# Nanobody design against a Methanosarcina antibiotic biosynthesis monooxygenase

The nanobody covered a surface of the Methanosarcina antibiotic biosynthesis monooxygenase made up of a helical stretch, a short loop and a strand, with hydrophobic side chains lying among charged ones. All structures and binding outcomes described here came from prediction, and none was measured.

Target sequence: MAIRVVAKNQVKPEKVQEFMNLCKSLIEETLKEEGCIDYGVYQELENPEILTMLEEWKDEGSLDQHIRSDHFKEIFPLLSECLDKETEINIYRKKL

Starting nanobody: EVQLVESGGGVVQPGRSLRLSCAASGFKISWSNMHWVRQAPGKGLEWIGYISLTGITYYNPSLKSLVTISRDDSTNTLYLQMNSLRAEDTAIYYCAKLNGGDPDYDPGLPGNYWGKGTLVTVSS

A model of the two together, with the target as the first chain:
């Protein structure tokens, strides 16, 4: 069953470029993962400091492997340092 | 449904150590930031710390030398180890799944879940 992840980040205005650079590296490596169906960063139209990762994974095991990957473990803490508050993460099972 | 159940509280003498557990169900703790928060009698909520998705721990600076947060992904259980307990550590201890918020601001935000707490009484 496919897994959708929505990870909303409220980025410090002065850190937006740094955050985007880190995302570029993370996306590049993540798209190489076998179970990654889609993985990208999106800017909220009305709130440009809000940058959201929209992800799709083949199954729960694929998401588990991603969270344990070297590129995620290396980059996620650095992304977190760019934020005003913790990343808001919501994980969904596709039903229709 | 998301549920968090704390255990391991009780009466303990000053200077002793205590490990609290938080059994989680309805989600994987390895996919979440997991927090410990406490409330002393007549006081507000005091954030203790959290463990991130990547296993990195962050602590309230005033408590950092006294506490350790860990988790066991295979049992979906969060832990709080407390050492050298003092009377001022008497409190209800909560584990929490907090999503996008500081525990001091709004525990009622959508996607935030709290356990019912476990009482720790440090008494001579």
């Amino acid at each position: 069953m496919a897994i959708r992840v929505v990870a909303k980040n409220q980025v410090k205005p002065e850190k937006v470029q740094e955050f985007m650079n880190l995302c570029k590296s993370l996306i590049e490596e993540t798209l190489k993962e076998e179970g990654c169906i889609d993985y990208g960063v999106y800017q909220e139209l009305e709130n440009p400091e809000i940058l959201t990762m929209l992800e799709e994974w083949k199954d729960e095991g694929s998401l588990d492997q991603h969270i344990r990957s070297d590129h995620f473990k290396e980059i996620f803490p650095l992304l977190s340092e760019c934020l005003d508050k913790e990343t808001e993460i919501n994980i969904y099972r596709k039903k229709l | 449904e998301v549920q968090l159940v704390e255990s391991g509280g009780g009466v303990v003498q000053p200077g002793r150590s205590l490990r609290l557990s938080c059994a989680a169900s309805g989600f994987k703790i390895s996919w979440s930031n997991m927090h410990w928060v406490r409330q002393a009698p007549g006081k507000g909520l005091e954030w203790i710390g959290y463990i991130s998705l990547t296993g990195i721990t962050y602590y309230n600076p005033s408590l950092k030398s006294l506490v350790t947060i860990s988790r066991d992904d295979s049992t979906n259980t969060l832990y709080l180890q407390m050492n050298s307990l003092r009377a001022e550590d008497t409190a209800i201890y909560y584990c929490a799944k907090l999503n996008g918020g500081d525990p001091d601001y709004d525990p009622g935000l959508p996607g935030n879940y709290w356990g019912k707490g476990t009482l720790v009484t440090v008494s001579s």

Numbering runs sequentially along each chain, not by an antibody scheme. At the start, the binder's CDR2 rested on target Phe72, Phe76 and Pro77, and CDR3 met the strand at Glu88 to Asn90. CDR1 reached both the helix around target Asp64 and the loop at Glu86.

## Step 1: valine for Tyr58, glutamine for Asn99

Valine in place of Tyr58 (CDR2) and glutamine in place of Asn99 (CDR3) greatly reduced predicted binding. Tyr58 had made no lasting contact, whereas Asn99 had lain against target Glu88 and hydrogen-bonded to Asn90 and the Ile89 backbone. The variant could not be placed reliably. A longer amide may have spoiled those bonds, but the substitutions were not separated.

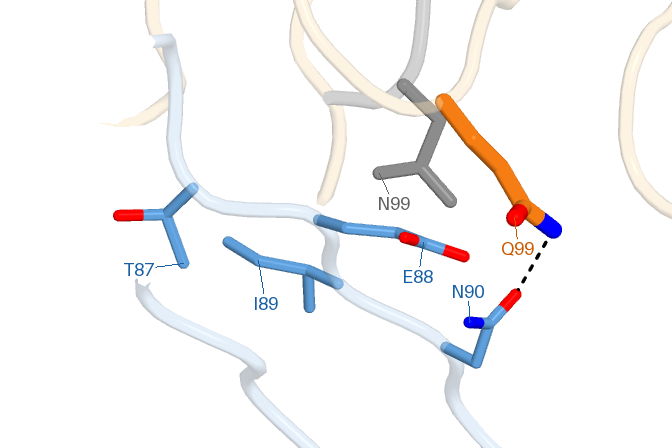
Glutamine (orange) in place of Asn99 (gray), with target Thr87, Glu88, Ile89 and Asn90 (blue). Only one of the repeated predictions is pictured each time, with dashes for its possible hydrogen bonds; a bond that most other predictions lack is treated as absent in the text.

## Step 2: tyrosine for Ile56

Tyrosine in place of Ile56 (CDR2) was predicted to be neutral and was not kept. Isoleucine had touched target Pro77; tyrosine found no regular partner, and the binder shifted. That contact therefore seemed dispensable.

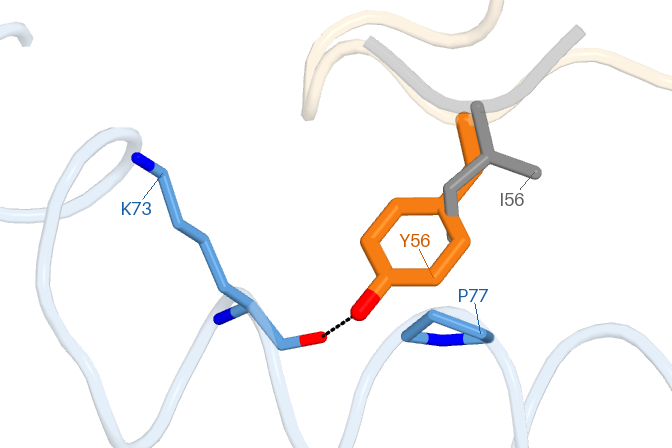
Tyrosine in place of Ile56, with target Lys73 and Pro77.

## Step 3: tyrosine for Asn33, isoleucine for Tyr105

With tyrosine in place of Asn33 (CDR1) and isoleucine in place of Tyr105 (CDR3), the design ranked far lower. Asn33 had only grazed target Glu86, and Tyr105 had no persistent contact, yet no convincing complex emerged. Crowding at position 33 or an altered CDR3 shape could have been responsible.

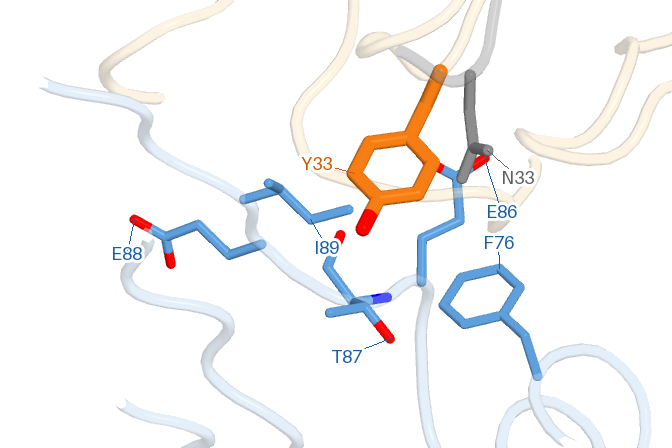
Tyrosine in place of Asn33, overlaid on the earlier pose, with target Phe76 and Glu86 to Ile89.

## Step 4: valine for Trp31

Valine in place of Trp31 (CDR1) gave a much poorer predicted binder. Tryptophan had spread across target Glu60, Leu63, Asp64, Ile67 and Ile91, hydrogen-bonding to Asp64. Valine was probably too small to cover this patch, and the binder's position became uncertain.

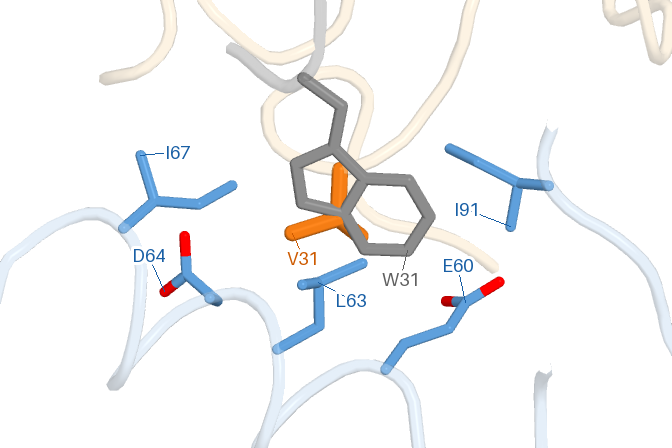
Valine in place of Trp31, with target Glu60, Leu63, Asp64, Ile67 and Ile91.

## Step 5: leucine for Thr54

Leucine in place of Thr54 (CDR2) was predicted to be strongly deleterious. Threonine had sat against target Phe72 and Phe76, while the variant had no dependable binding mode. Leucine suits aromatic neighbours chemically, so its length or shape was the likelier problem.

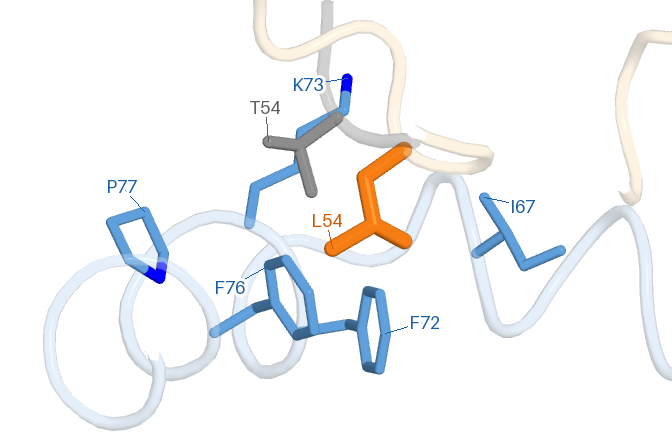
Leucine in place of Thr54, with target Phe72, Lys73 and Phe76.

## Step 6: glutamate for Gly55

Glutamate in place of Gly55 (CDR2) improved predicted binding, and this variant replaced the starting design as the running best. Neither residue engaged the target consistently. The binder shifted, but direct contacts did not explain the gain.

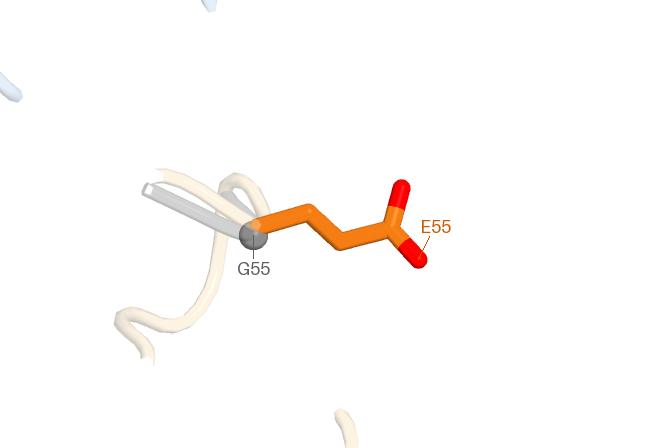
Glutamate in place of Gly55, with no target residue near enough to show.

## Step 7: leucine for Asn99

Leucine in place of Asn99 ranked lower than the new running best. It still leaned on target Glu88 but lost the hydrogen bonds to Ile89 and Asn90, suggesting that the strand favored a polar partner. Binder Lys28 and Trp31 regained contacts with target Asp64, which did not compensate.

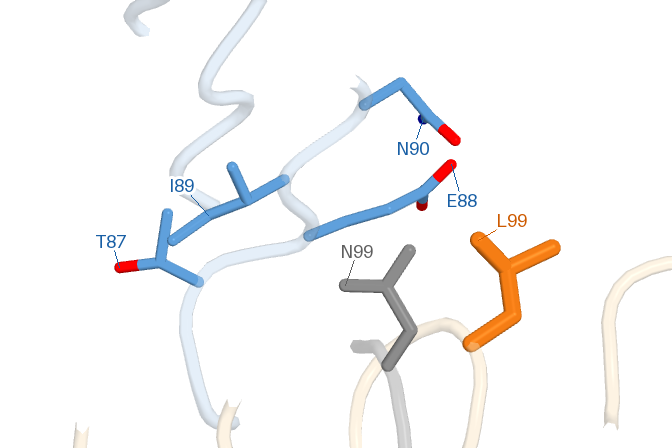
Leucine in place of Asn99, with target Thr87 to Asn90.

## Step 8: aspartate for Gly100

Aspartate in place of Gly100 (CDR3) made the design much less likely to bind, by the model. Glycine had skimmed target Lys85 to Glu88. In the altered pose, aspartate met target Lys73 instead, and binder Asn99 lost its hold on Glu88 and Asn90. An added acid was plausibly unwelcome so near target Glu86 and Glu88.

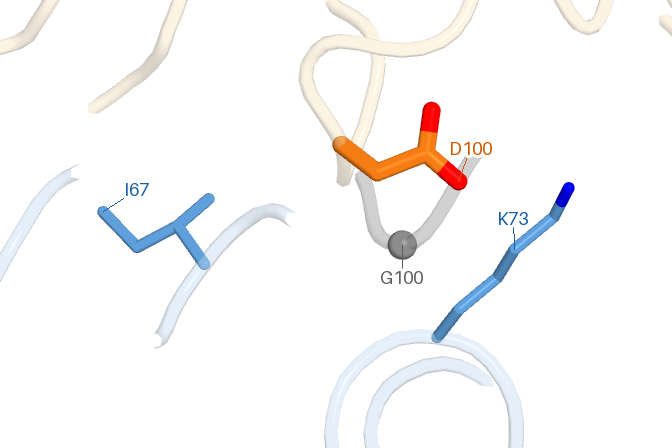
Aspartate in place of Gly100, with the old binder overlaid on the new pose beside target Ile67 and Lys73.

## Step 9: alanine for Pro110

Alanine in place of Pro110 (CDR3) left predicted binding essentially unchanged, and proline stayed. Neither side chain had a stable target contact.

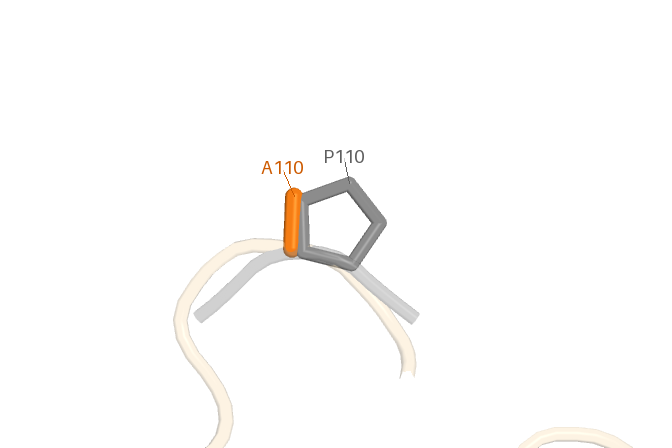
Alanine in place of Pro110, with no target residue in range.

## Step 10: phenylalanine for Trp31, histidine for Asn33

Phenylalanine in place of Trp31, together with histidine in place of Asn33, ranked far lower. Phe31 covered target Leu63, Asp64, Ile67 and Ile91 but lost Glu60 and the hydrogen bond to Asp64. His33 lay against target Phe76 and Glu86, without the hydrogen bond Asn33 had by then formed to Glu86. Losing both CDR1 bonds may have mattered, though neither substitution could be blamed alone.

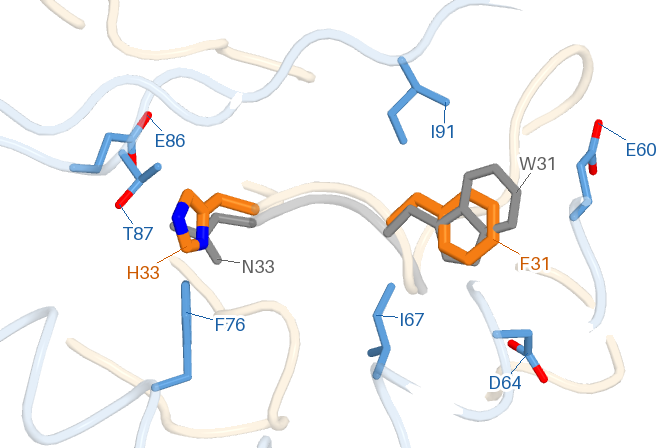
Phenylalanine and histidine in place of Trp31 and Asn33, with target Asp64, Ile67, Phe76 and Glu86.

## Step 11: tryptophan for Leu53

Predicted binding was sharply reduced by tryptophan in place of Leu53 (CDR2). Leucine had nestled between target Phe72 and Ile89, bridging helix and strand. No trustworthy arrangement was found for the variant, probably because the indole was too bulky for that space.

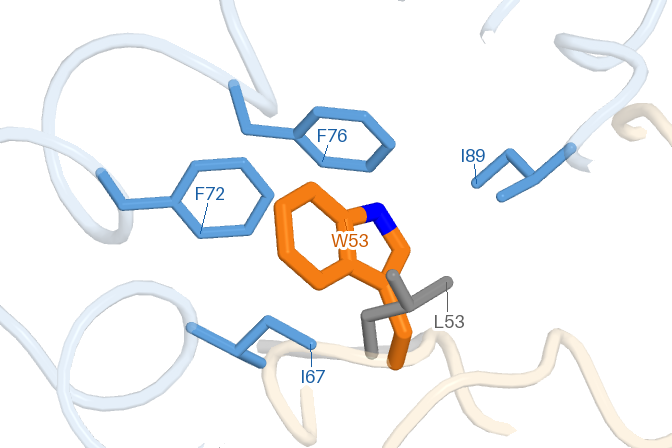
Tryptophan in place of Leu53, overlaid on the earlier pose, with target Ile67, Phe72, Phe76 and Ile89.

## Step 12: aspartate for Ser52, arginine for Asp102

Aspartate in place of Ser52 (CDR2) and arginine in place of Asp102 (CDR3) produced a better predicted binder, and both entered the running best. Neither old residue had held a target contact. Asp52 now rested on target Phe76, and Arg102 brushed Glu86, where a positive charge may have suited the acidic surroundings. Target Asp64 also recovered its salt bridge with binder Lys28 and its packing with Trp31. The credit belonged to the pair.

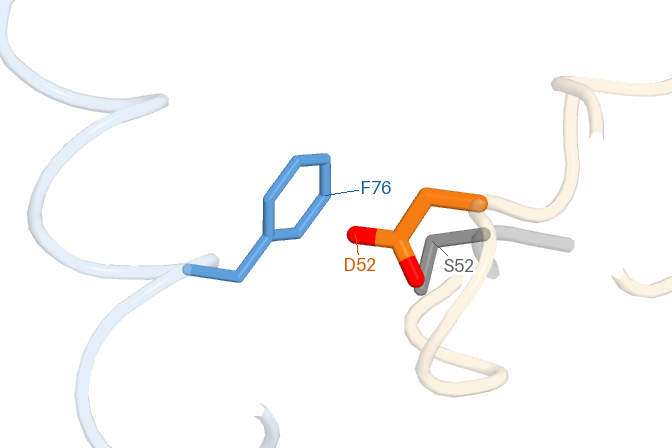
Aspartate in place of Ser52, with target Phe76.

## Step 13: phenylalanine for Asn33

Phenylalanine in place of Asn33 ranked about level with the running best and was not adopted. It exchanged the hydrogen bond to target Glu86 for packing against Phe76, Glu86, Thr87 and Ile89, while binder Lys28 lost its salt bridge. These changes apparently cancelled out. Since a ring fitted here, bulk alone was a weak explanation for steps 3 and 10.

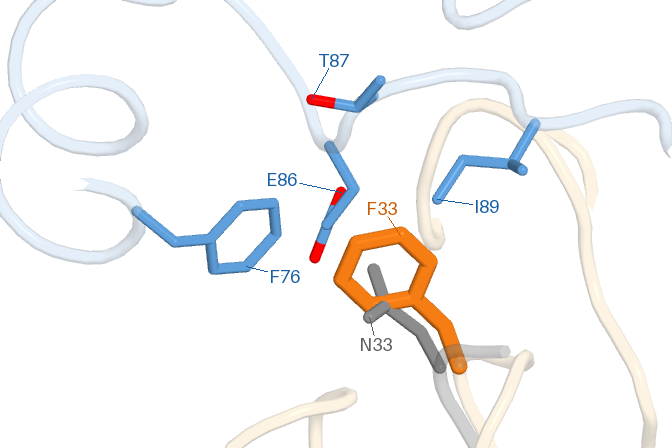
Phenylalanine in place of Asn33, with target Phe76, Glu86, Thr87 and Ile89.

## Step 14: aspartate for Thr54

Aspartate in place of Thr54 was predicted to be highly deleterious. Threonine had fitted against target Phe72, Lys73 and Phe76, and the variant could not be positioned with confidence. Burying a carboxylate beside aromatic rings was probably costly, despite the nearby lysine.

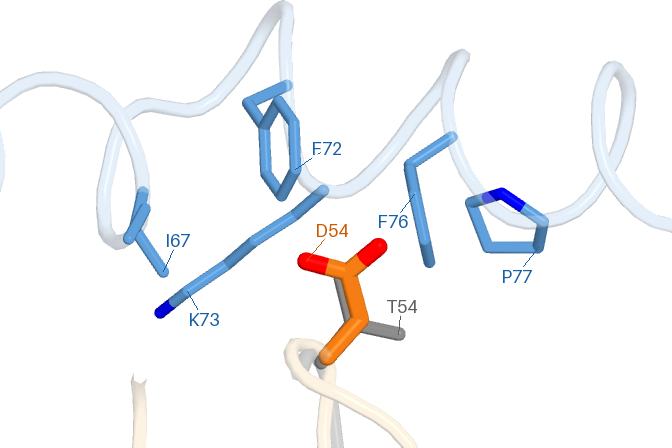
Aspartate in place of Thr54, overlaid on the earlier pose, with target Phe72, Lys73 and Phe76.

## Step 15: valine for Thr54

Valine in place of Thr54 ranked higher and became part of the running best. It kept threonine's contacts with target Phe72, Lys73 and Phe76 and added Pro77. Valine has threonine's branched shape with a methyl replacing the hydroxyl. Set beside leucine and aspartate, this suggested a site suited to a compact, nonpolar side chain.

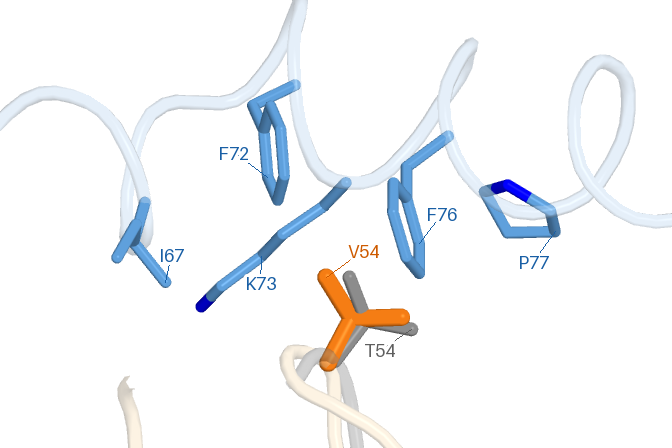
Valine in place of Thr54, with target Phe72, Lys73, Phe76 and Pro77.

## Step 16: phenylalanine for Trp31

On its own, phenylalanine in place of Trp31 was predicted to be neutral, so tryptophan remained. The smaller ring covered the same patch, touching target Asp64 without a hydrogen bond, and binder Asp104 gained a salt bridge to target Lys85. Aromatic coverage seemed to matter more than the bond. This pointed to His33, or the combination, in step 10, although the background had since changed.

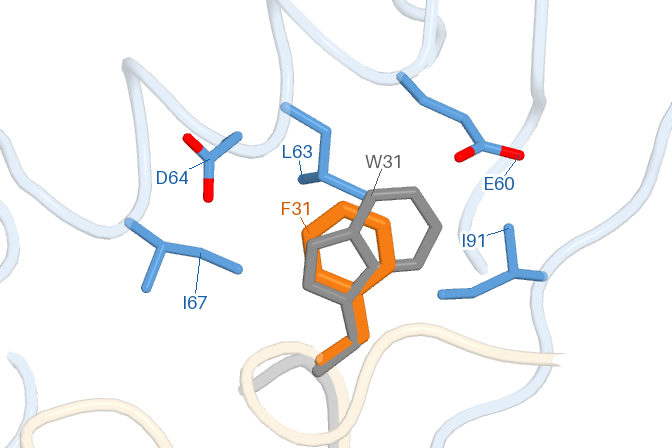
Phenylalanine in place of Trp31, with target Glu60, Leu63, Asp64, Ile67 and Ile91.

## Step 17: asparagine for Asp52

Asparagine in place of Asp52 reduced predicted binding and was discarded. Both residues lay against target Phe76, and binder Asn33 gained packing with target Glu86, so the contacts did not account for the loss. Aspartate's charge may have contributed indirectly.

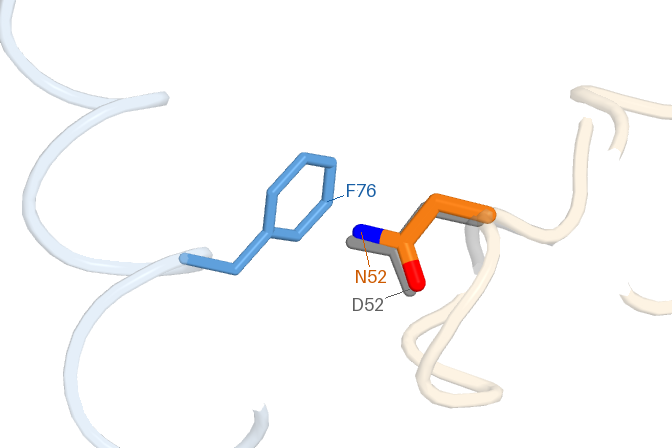
Asparagine in place of Asp52, with target Phe76.

## Step 18: alanine for Pro110

Alanine in place of Pro110, now on the updated running best, again ranked about the same and was not retained. Neither residue settled against the target.

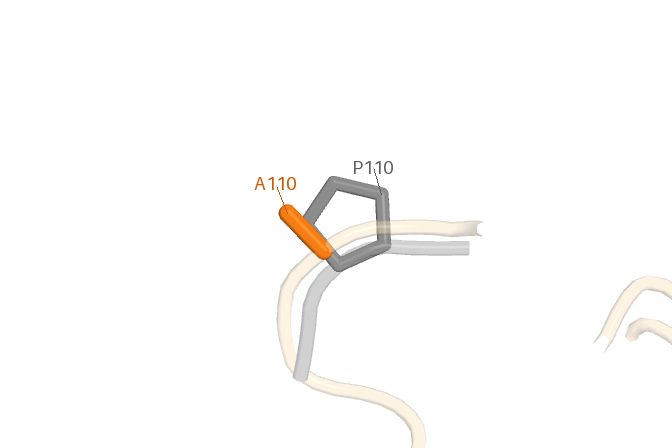
Alanine in place of Pro110, with no target residue close enough to draw.

## The resulting design

The overall best came from step 15 and ranked far higher than the start. It carried aspartate in place of Ser52, valine in place of Thr54, glutamate in place of Gly55 and arginine in place of Asp102.

Final nanobody: EVQLVESGGGVVQPGRSLRLSCAASGFKISWSNMHWVRQAPGKGLEWIGYIDLVEITYYNPSLKSLVTISRDDSTNTLYLQMNSLRAEDTAIYYCAKLNGGRPDYDPGLPGNYWGKGTLVTVSS

Its interface was predicted with confidence. Target Glu86 was held by hydrogen bonds from binder Asn33 and His35 and by packing from Tyr50, while framework Asp73 formed a salt bridge with target Arg68.

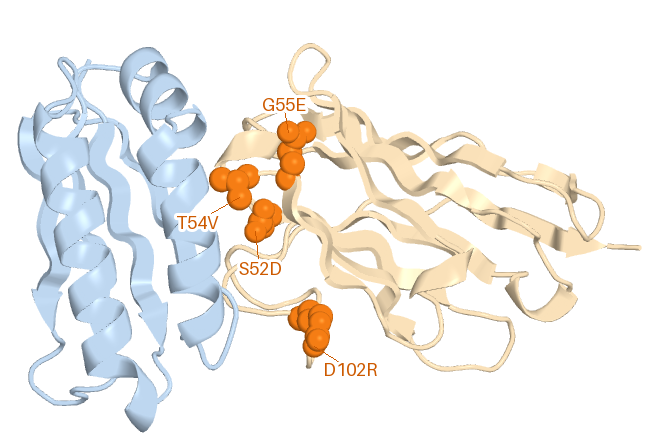
The final complex, with the target pale blue, the binder pale orange and the changed side chains as orange spheres.

## What this target wants from a binder

The predictions favored closely fitted hydrophobic groups on the target's helical face: an aromatic ring at binder position 31, leucine at 53 and valine at 54. Along the loop and strand they favored hydrogen-bonding partners, notably Asn99, with glycine beside it at 100. Asn33 and His35 served target Glu86, although position 33 also accepted phenylalanine. Glu55 and the Asp52 and Arg102 pair were predicted to be beneficial for less clear reasons, with aspartate preferred to asparagine at 52.

The predictions argued against valine at 31, tryptophan at 53, leucine or aspartate at 54, a nonpolar replacement at 99 and an acid at 100. The substitutions tried at 56 and 110 made little difference.